The target was a NUDIX hydrolase from Actinomycetota.

Target sequence: MTGAGAGFRVVGTRTLVDEAFLAVERMHLLGPDGRAFERVRVRHPGAVAVVPVDGDDVWLIEQYRAPLERAILEIPAGKLDLPGDDPELAAHRELEEEVGMRTPTLTRLSVIATSAGFSDERIVLYRTGPLEPVPSRPHGIEETTARIVRMSFAEAVAMARSGALEDAKTVVGLLQAAALR

Starting minibinder sequence: NRYAHLRADEFTVDELRNVIQAVAESADDYADDPEKRELYENARALLERLIPLLREQMREDAEEAQ

Predicted starting complex, target first:
């Protein structure tokens, strides 16, 4: 991929909010024609998401999403909100906490931007190797009331292809995991 | 209030909506987690500051459109 800065240049930033969970900045930029302008940027710690596949099966979470007023199917995911958090270690942690599974291996699928219009949020997507059960440790009302759904991996992928799934990282993760040999 | 320095004229309406969305998501992530209570409380305090700023900026946009 070429065109890194596309002729745009950040010439300064001013911090408006600086918290562990996010920062808010006013950016000062020059466009490719030299015209100055400003944007607000949300600095996000980032996240990981994991497609838990073993054999012909995948494990998803049916989790309530208050803004939608219903539960939807998702792959396990979590923020990188610990200091110096490593995406691969975070992926193992979230798999254990949310799904109660451990795996000896993770394969990185991609890194996606989720809200590039205002945020630098990135999600690192992984597929698991073989799974073994461990005690789960869900947190918060949504996770402790979430249901773990074991289904055919082929069926989940078909749902991703058909538009039957609503969560973006879940669709991307399932389709990429299915493409991996 | 640790966020009292934030003023409506530093944001457009769209910028405030986006920041509020990100902060609300963080607050939801930390809700009911006793190990992250301070993060939750700070995120909630930030929302309590931002929502009035959004209302103020929306009124200013409506007045400019007249």
């Amino acid at each position: 991929m070429t065109g890194a800065g596309a002729g745009f240049r950040v010439v300064g930033t001013r911090t408006l909010v600086d918290e562990a969970f996010l920062a808010v900045e006013r950016m000062h930029l020059l466009g490719p024609d030299g015209r100055a302008f400003e944007r607000v940027r949300v600095r996000h710690p980032g996240a990981v998401a994991v497609v838990p596949v073993d054999g012909d099966d995948v494990w998803l979470i049916e989790q309530y999403r208050a803004p939608l007023e219903r539960a939807i199917l998702e792959i396990p995911a979590g923020k990188l909100d610990l200091p110096g958090d490593d995406p691969e270690l975070a992926a193992h942690r979230e798999l254990e906490e949310e799904v109660g599974m451990r795996t000896p291996t993770l394969t990185r699928l991609s890194v996606i931007a989720t809200s590039a219009g205002f945020s630098d949020e990135r999600i690192v997507l992984y597929r698991t190797g073989p799974l073994e059960p461990v005690p789960s440790r869900p947190h918060g009302i949504e996770e402790t009331t979430a249901r773990i759904v074991r289904m055919s991996f082929a069926e989940a992928v078909a749902m991703a292809r058909s538009g039957a799934l609503e969560d973006a990282k879940t669709v991307v993760g399932l389709l990429q995991a299915a493409a991996l040999r | 209030n640790r966020y009292a320095h934030l003023r409506a004229d530093e944001f457009t309406v769209d910028e405030l909506r986006n920041v509020i969305q990100a902060v609300a998501e963080s607050a939801d992530d930390y809700a009911d987690d006793p190990e992250k209570r301070e993060l939750y409380e700070n995120a909630r305090a930030l929302l309590e500051r931002l929502i009035p700023l959004l209302r103020e900026q929306m009124r200013e946009d409506a007045e400019e459109a007249q």

All structures and binding outcomes described here were predicted by computation, and none was measured in an assay.

In round 1, the binder variant L6A had much lower predicted affinity than the starting design. Binder Leu6, in the N-terminal loop, had rested against the target's strand residues Leu16 and Val17, and the variant gave no reliable pose. Alanine was probably too short to cover this hydrophobic patch.

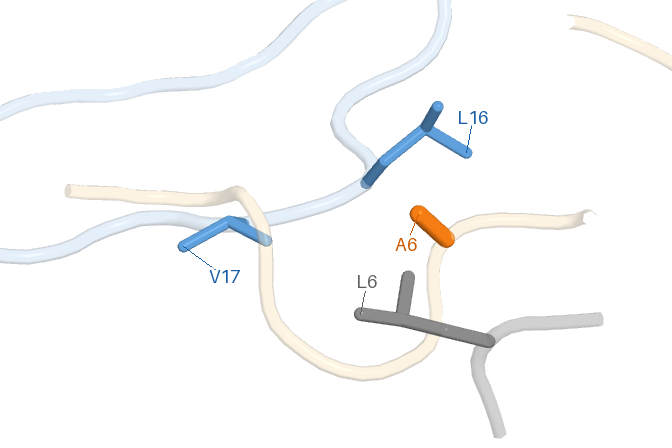
L6A laid onto the earlier pose, with the old side chain in gray, the new one in orange and target Leu16 and Val17 in blue. Throughout, dashed lines are the polar contacts of just the one model drawn; only those that persist from model to model count as bonds in the text.

In round 2, the D33S edit sharply decreased the binder's predicted affinity, and the complex could not be modelled with confidence. Asp33, in the loop between the binder's helices, had made no consistent contact with the target, so the contacts did not explain the loss.

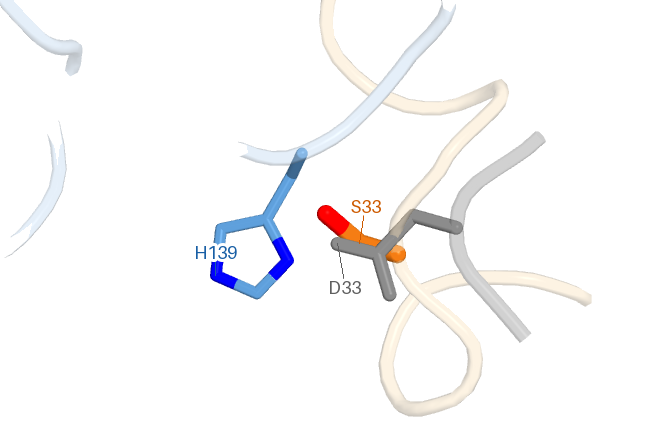
D33S laid onto the earlier pose, near target His139.

Round 3 tested Y3P/N18M/K36R/N42E: a much worse binder by prediction, with no dependable pose. Binder Tyr3 had hydrogen-bonded to target Glu19, Asn18 had lain against target Phe118, and Lys36 had formed a salt bridge with target Asp81. Proline could not supply the tyrosine's hydrogen bond, and binder Glu42 may have repelled target Glu19, but no edit was isolated.

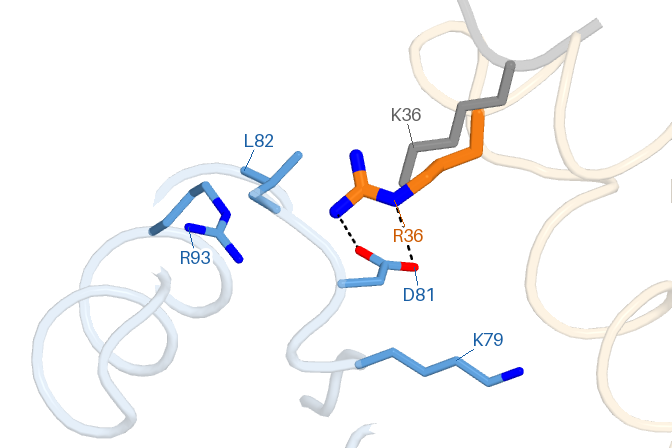
K36R with target Lys79, Asp81, Leu82 and Arg93.

With V23L in round 4, recognition of the target was expected to continue essentially unaltered. In binder helix 1, leucine kept valine's contact with target Leu22 and also reached target Phe21. Other contacts formed around target Ala20 and Phe21, while binder Lys36 lost its salt bridge to Asp81. These shifts may have offset one another, and the starting design was retained.

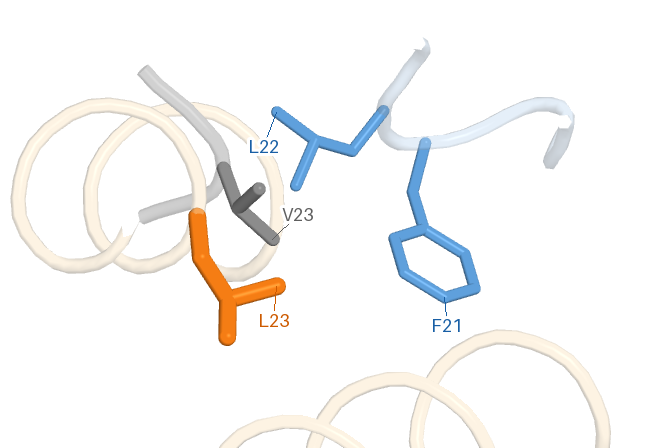
V23L with target Phe21 and Leu22.

In round 5, variant E10Q/A31G/D32I/A43F had far lower predicted affinity than the starting design and no reliable pose. Glutamine removed the charge that had paired binder Glu10 with target Arg14. In binder helix 2, Ala43 already touched target Phe21, so phenylalanine may have crowded it. The two edits between the helices, one replacing Asp32 beside target Ile141, could also have contributed.

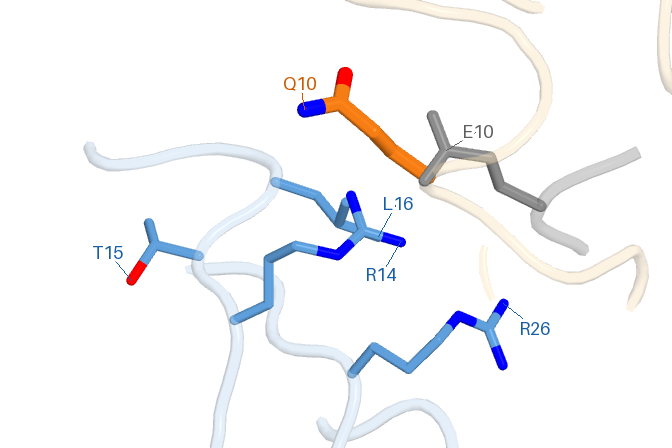
E10Q laid onto the earlier pose, with target Arg14, Leu16 and Arg26.

In round 6, the R2K/F11W/S26D/L39N edits greatly decreased predicted affinity and left the binder's placement uncertain. Binder Arg2 had paired with target Glu19, Phe11 had contacted target Leu16, and Ser26 had sat against target Phe21 while hydrogen-bonding to target Lys79. A bulkier ring at Leu16 or a carboxylate against Phe21 might have fitted poorly, though the effects could not be separated.

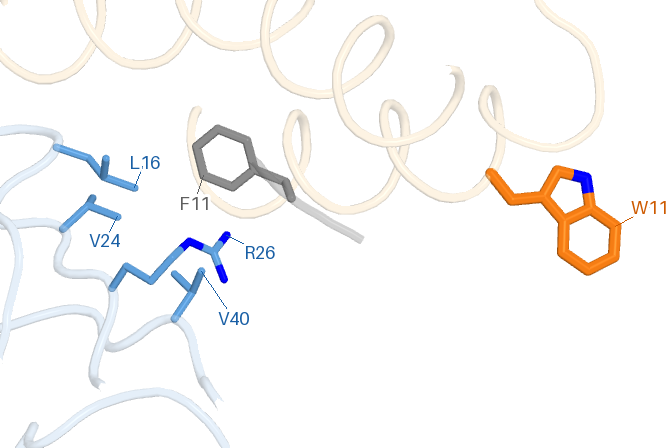
F11W laid onto the earlier pose, with target Leu16, Val24, Arg26 and Val40.

Round 7 tested E10D/E15I/V19I/N42H: a far weaker predicted binder, again without a trustworthy pose. Glu15, in binder helix 1, had formed a salt bridge with target Arg26 and a hydrogen bond to the backbone of target Val40. Isoleucine could make neither, a plausible cause, although the larger residue at binder position 19 might also have crowded target Val24.

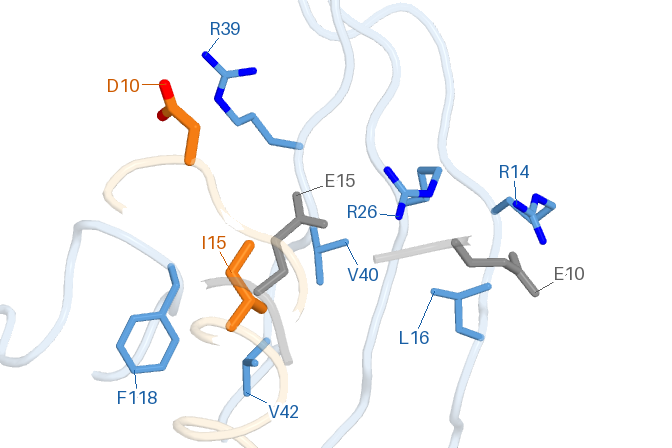
E15I and E10D laid onto the earlier pose, with target Arg14, Arg26 and Val40.

With S26F in round 8, recognition of the target was predicted to improve. Binder Ser26, in helix 1, had contacted target Phe21 and hydrogen-bonded to Lys79. Phenylalanine gave up that bond but nestled among target Phe21, His44, Pro45 and Lys79, suggesting that it filled a space serine had left open. Binder Tyr3 and Phe11 gained contacts, while His5 and Leu6 lost some. This variant became the best design so far.

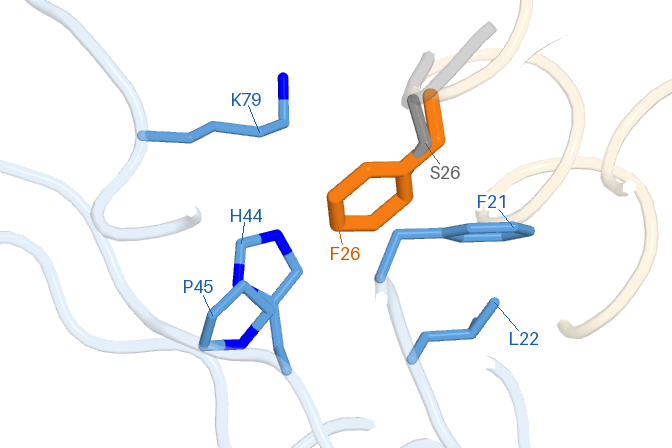
S26F with target Phe21, Leu22, His44, Pro45 and Lys79.

In round 9, variant Y3F/E10D/N18G/F26A had much lower predicted affinity than the best design so far. Binder Ala26 reached only target Phe21, Phe3 lacked the hydroxyl that had bonded to target Glu19, and Gly18 only grazed target Phe118. Asp10 preserved the contacts with target Arg14 and Arg26. The lost packing and hydrogen bond probably outweighed small gains elsewhere.

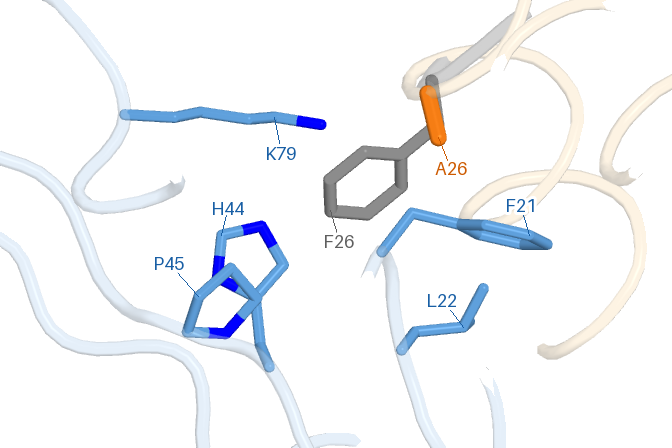
F26A with target Phe21, His44, Pro45 and Lys79.

In round 10, the H5Y/D32G/N42H/Q57R edits increased the binder's predicted affinity. Binder Tyr5 hydrogen-bonded to the backbone of target Leu16, which histidine had only brushed, and Leu6 regained target Val17. His42, in binder helix 2, hydrogen-bonded to target Glu19. Gly32 gave up the contact with target Ile141, Arg57 made no stable contact, and Lys36 lost its salt bridge. The new hydrogen bonds may have driven the gain, but neither was tested alone. All four edits were carried forward.

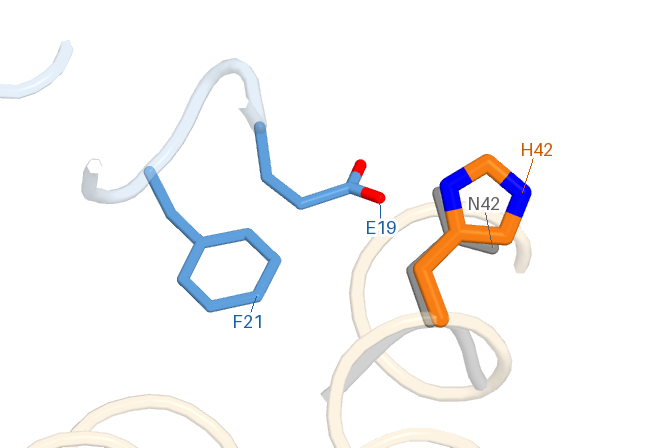
N42H with target Glu19 and Phe21.

Round 11 tested E15R/A22P/D29T/A43L: a much worse binder by prediction, with no credible pose. Arginine put a like charge where binder Glu15 had paired with target Arg26, and threonine removed the charge that had linked binder Asp29 to target Lys79. Proline may have distorted helix 1 beside target Val42, and leucine may have crowded target Phe21. Any of these could have mattered.

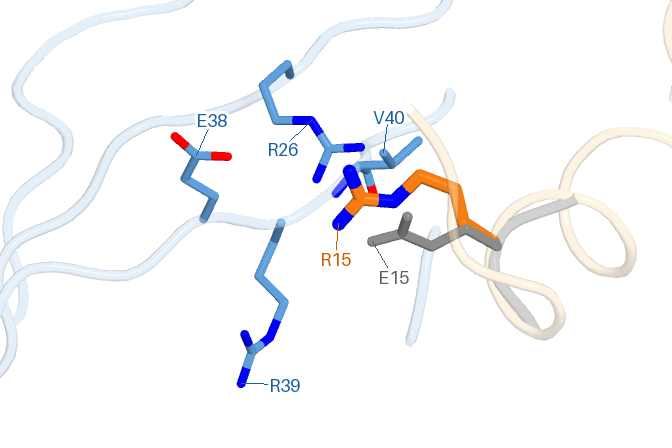
E15R laid onto the earlier pose, with target Arg26, Arg39 and Val40.

With L39H in round 12, recognition of the target was expected to stay about the same. In binder helix 2, Leu39 had only skimmed target Ala20 and Phe21. Histidine settled against Phe21, and binder His42 gained packing with target Glu19 and Phe21. The added contacts brought no evident benefit, and the edit was not kept.

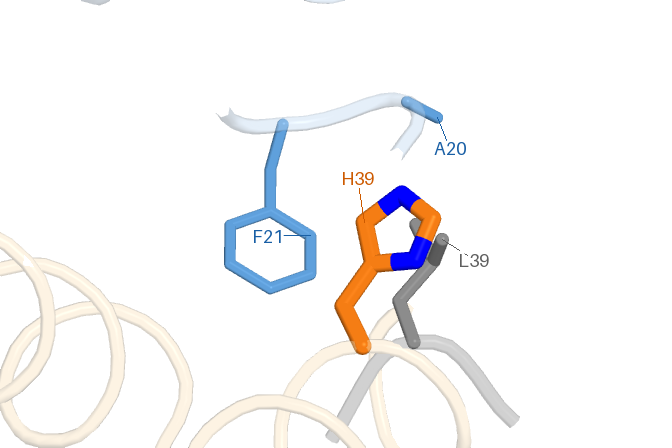
L39H with target Ala20 and Phe21.

In round 13, variant Y3W/F26I/Y30F/L39N had far lower predicted affinity than the best design so far. Binder Trp3 and Phe30 still touched target Glu19 and Phe21, respectively, but the tyrosines' hydrogen bonds to target Glu19 and Asp81 were gone, as was that of binder His42. Ile26 fell short of target Pro45 and Lys79, and Asn39 remained peripheral. The hydroxyls and the ring at position 26 therefore seemed useful, at least collectively.

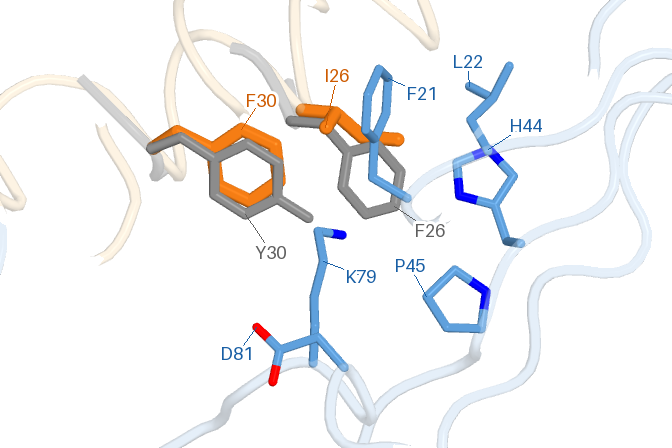
F26I and Y30F with target Phe21, His44, Pro45, Lys79 and Asp81.

In round 14, the L6F/E10G/V19A/L46R edits strongly decreased predicted affinity, and no reliable complex emerged. Binder Leu6 and Leu46 had both covered target Val17, and Val19 had met target Val24. Changing their size or adding charge probably disrupted this hydrophobic fit, while glycine removed the side chain that had paired with target Arg14.

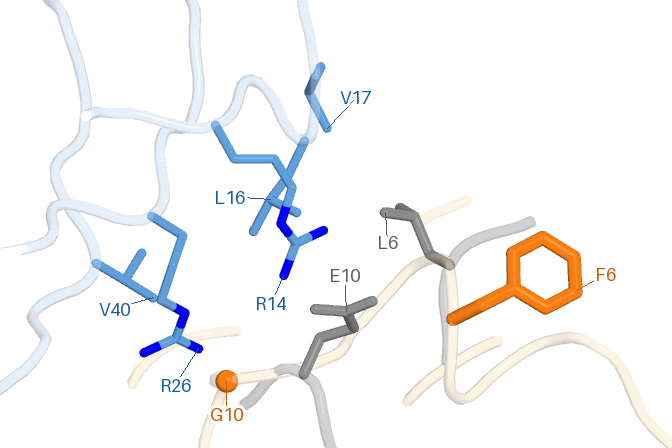
E10G and L6F laid onto the earlier pose, with target Arg14, Leu16, Val17 and Arg26.

Round 15 tested E10D/E25D/K36R/I51E: a better binder by prediction. Binder Asp25, in helix 1, formed a salt bridge with target Lys79, and Arg36 formed one with target Asp81, where their predecessors had lacked steady contacts. Asp10 lost the bridge to target Arg14 but kept its backbone hydrogen bond to Arg26 and touched Leu16. Glu51 made no lasting contact. The new charge pairs offered a likely, though unisolated, explanation. E10D and K36R had also appeared in weaker variants, so those losses need not have been theirs. All four edits were kept.

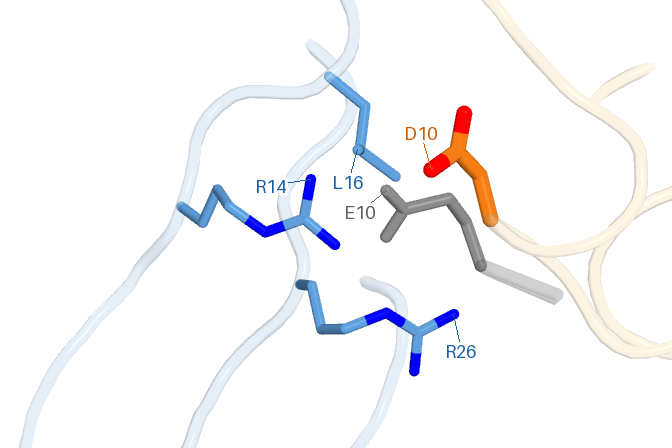
E10D with target Arg14, Leu16 and Arg26.

With E15A/V19T/V23R/L39I in round 16, recognition of the target was predicted to deteriorate severely, and the pose became uncertain. Alanine removed the carboxylate that binder Glu15 had offered target Arg26. Threonine and arginine placed polar groups where binder Val19 and Val23 had met target Val24 and Leu22, probably a poor match for those nonpolar side chains. The edits were discarded.

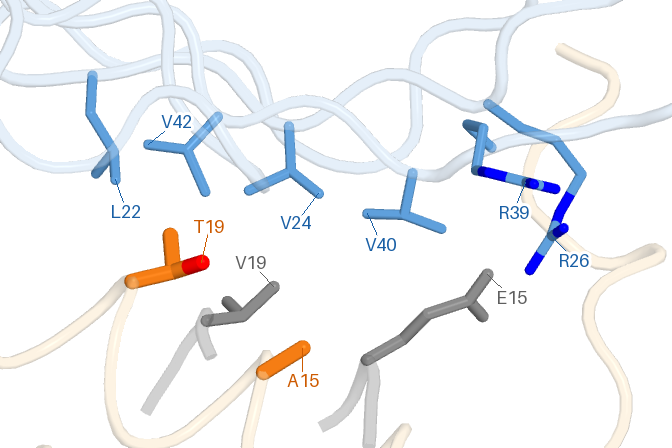
V19T and E15A laid onto the earlier pose, with target Val24, Arg26 and Val40.

The best design overall came from round 15 and carried H5Y/E10D/E25D/S26F/D32G/K36R/N42H/I51E/Q57R. It had a confidently modelled interface and much higher predicted affinity than the starting design.

Final sequence: NRYAYLRADDFTVDELRNVIQAVADFADDYAGDPERRELYEHARALLERLEPLLRERMREDAEEAQ

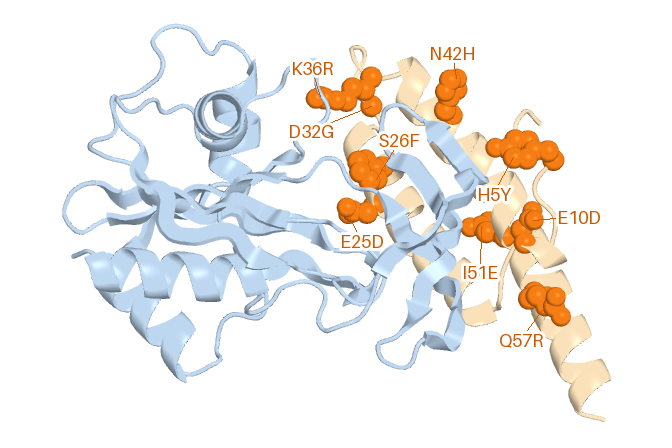
The final complex, with the target in pale blue, the binder in pale orange and side chains that differ from the start as orange spheres.

Overall, the predictions favored a binder that covered the target's hydrophobic surface and matched the surrounding charges. Single edits gave the clearest support to leucine at binder position 6, against target Leu16 and Val17, and to phenylalanine at 26, among target Phe21, His44, Pro45 and Lys79. Binder Phe11, Val19, Ala22, Val23, Ala43 and Leu46 completed the nonpolar face, with leucine tolerated at 23.

The favored polar pattern, inferred mostly from combined edits, placed binder Glu15 at target Arg26, Asp25 and Asp29 at target Lys79, Tyr30 and Arg36 at target Asp81, and Arg2, Tyr3 and His42 at target Glu19, with Tyr5 bonding to the Leu16 backbone. The predictions disfavored shrinking binder Leu6 and, for reasons unexplained, replacing Asp33 with serine. More tentatively, they argued against losing the ring at 26, the acid at 15 or the hydroxyls at 3 and 30, and against putting charges into the hydrophobic face.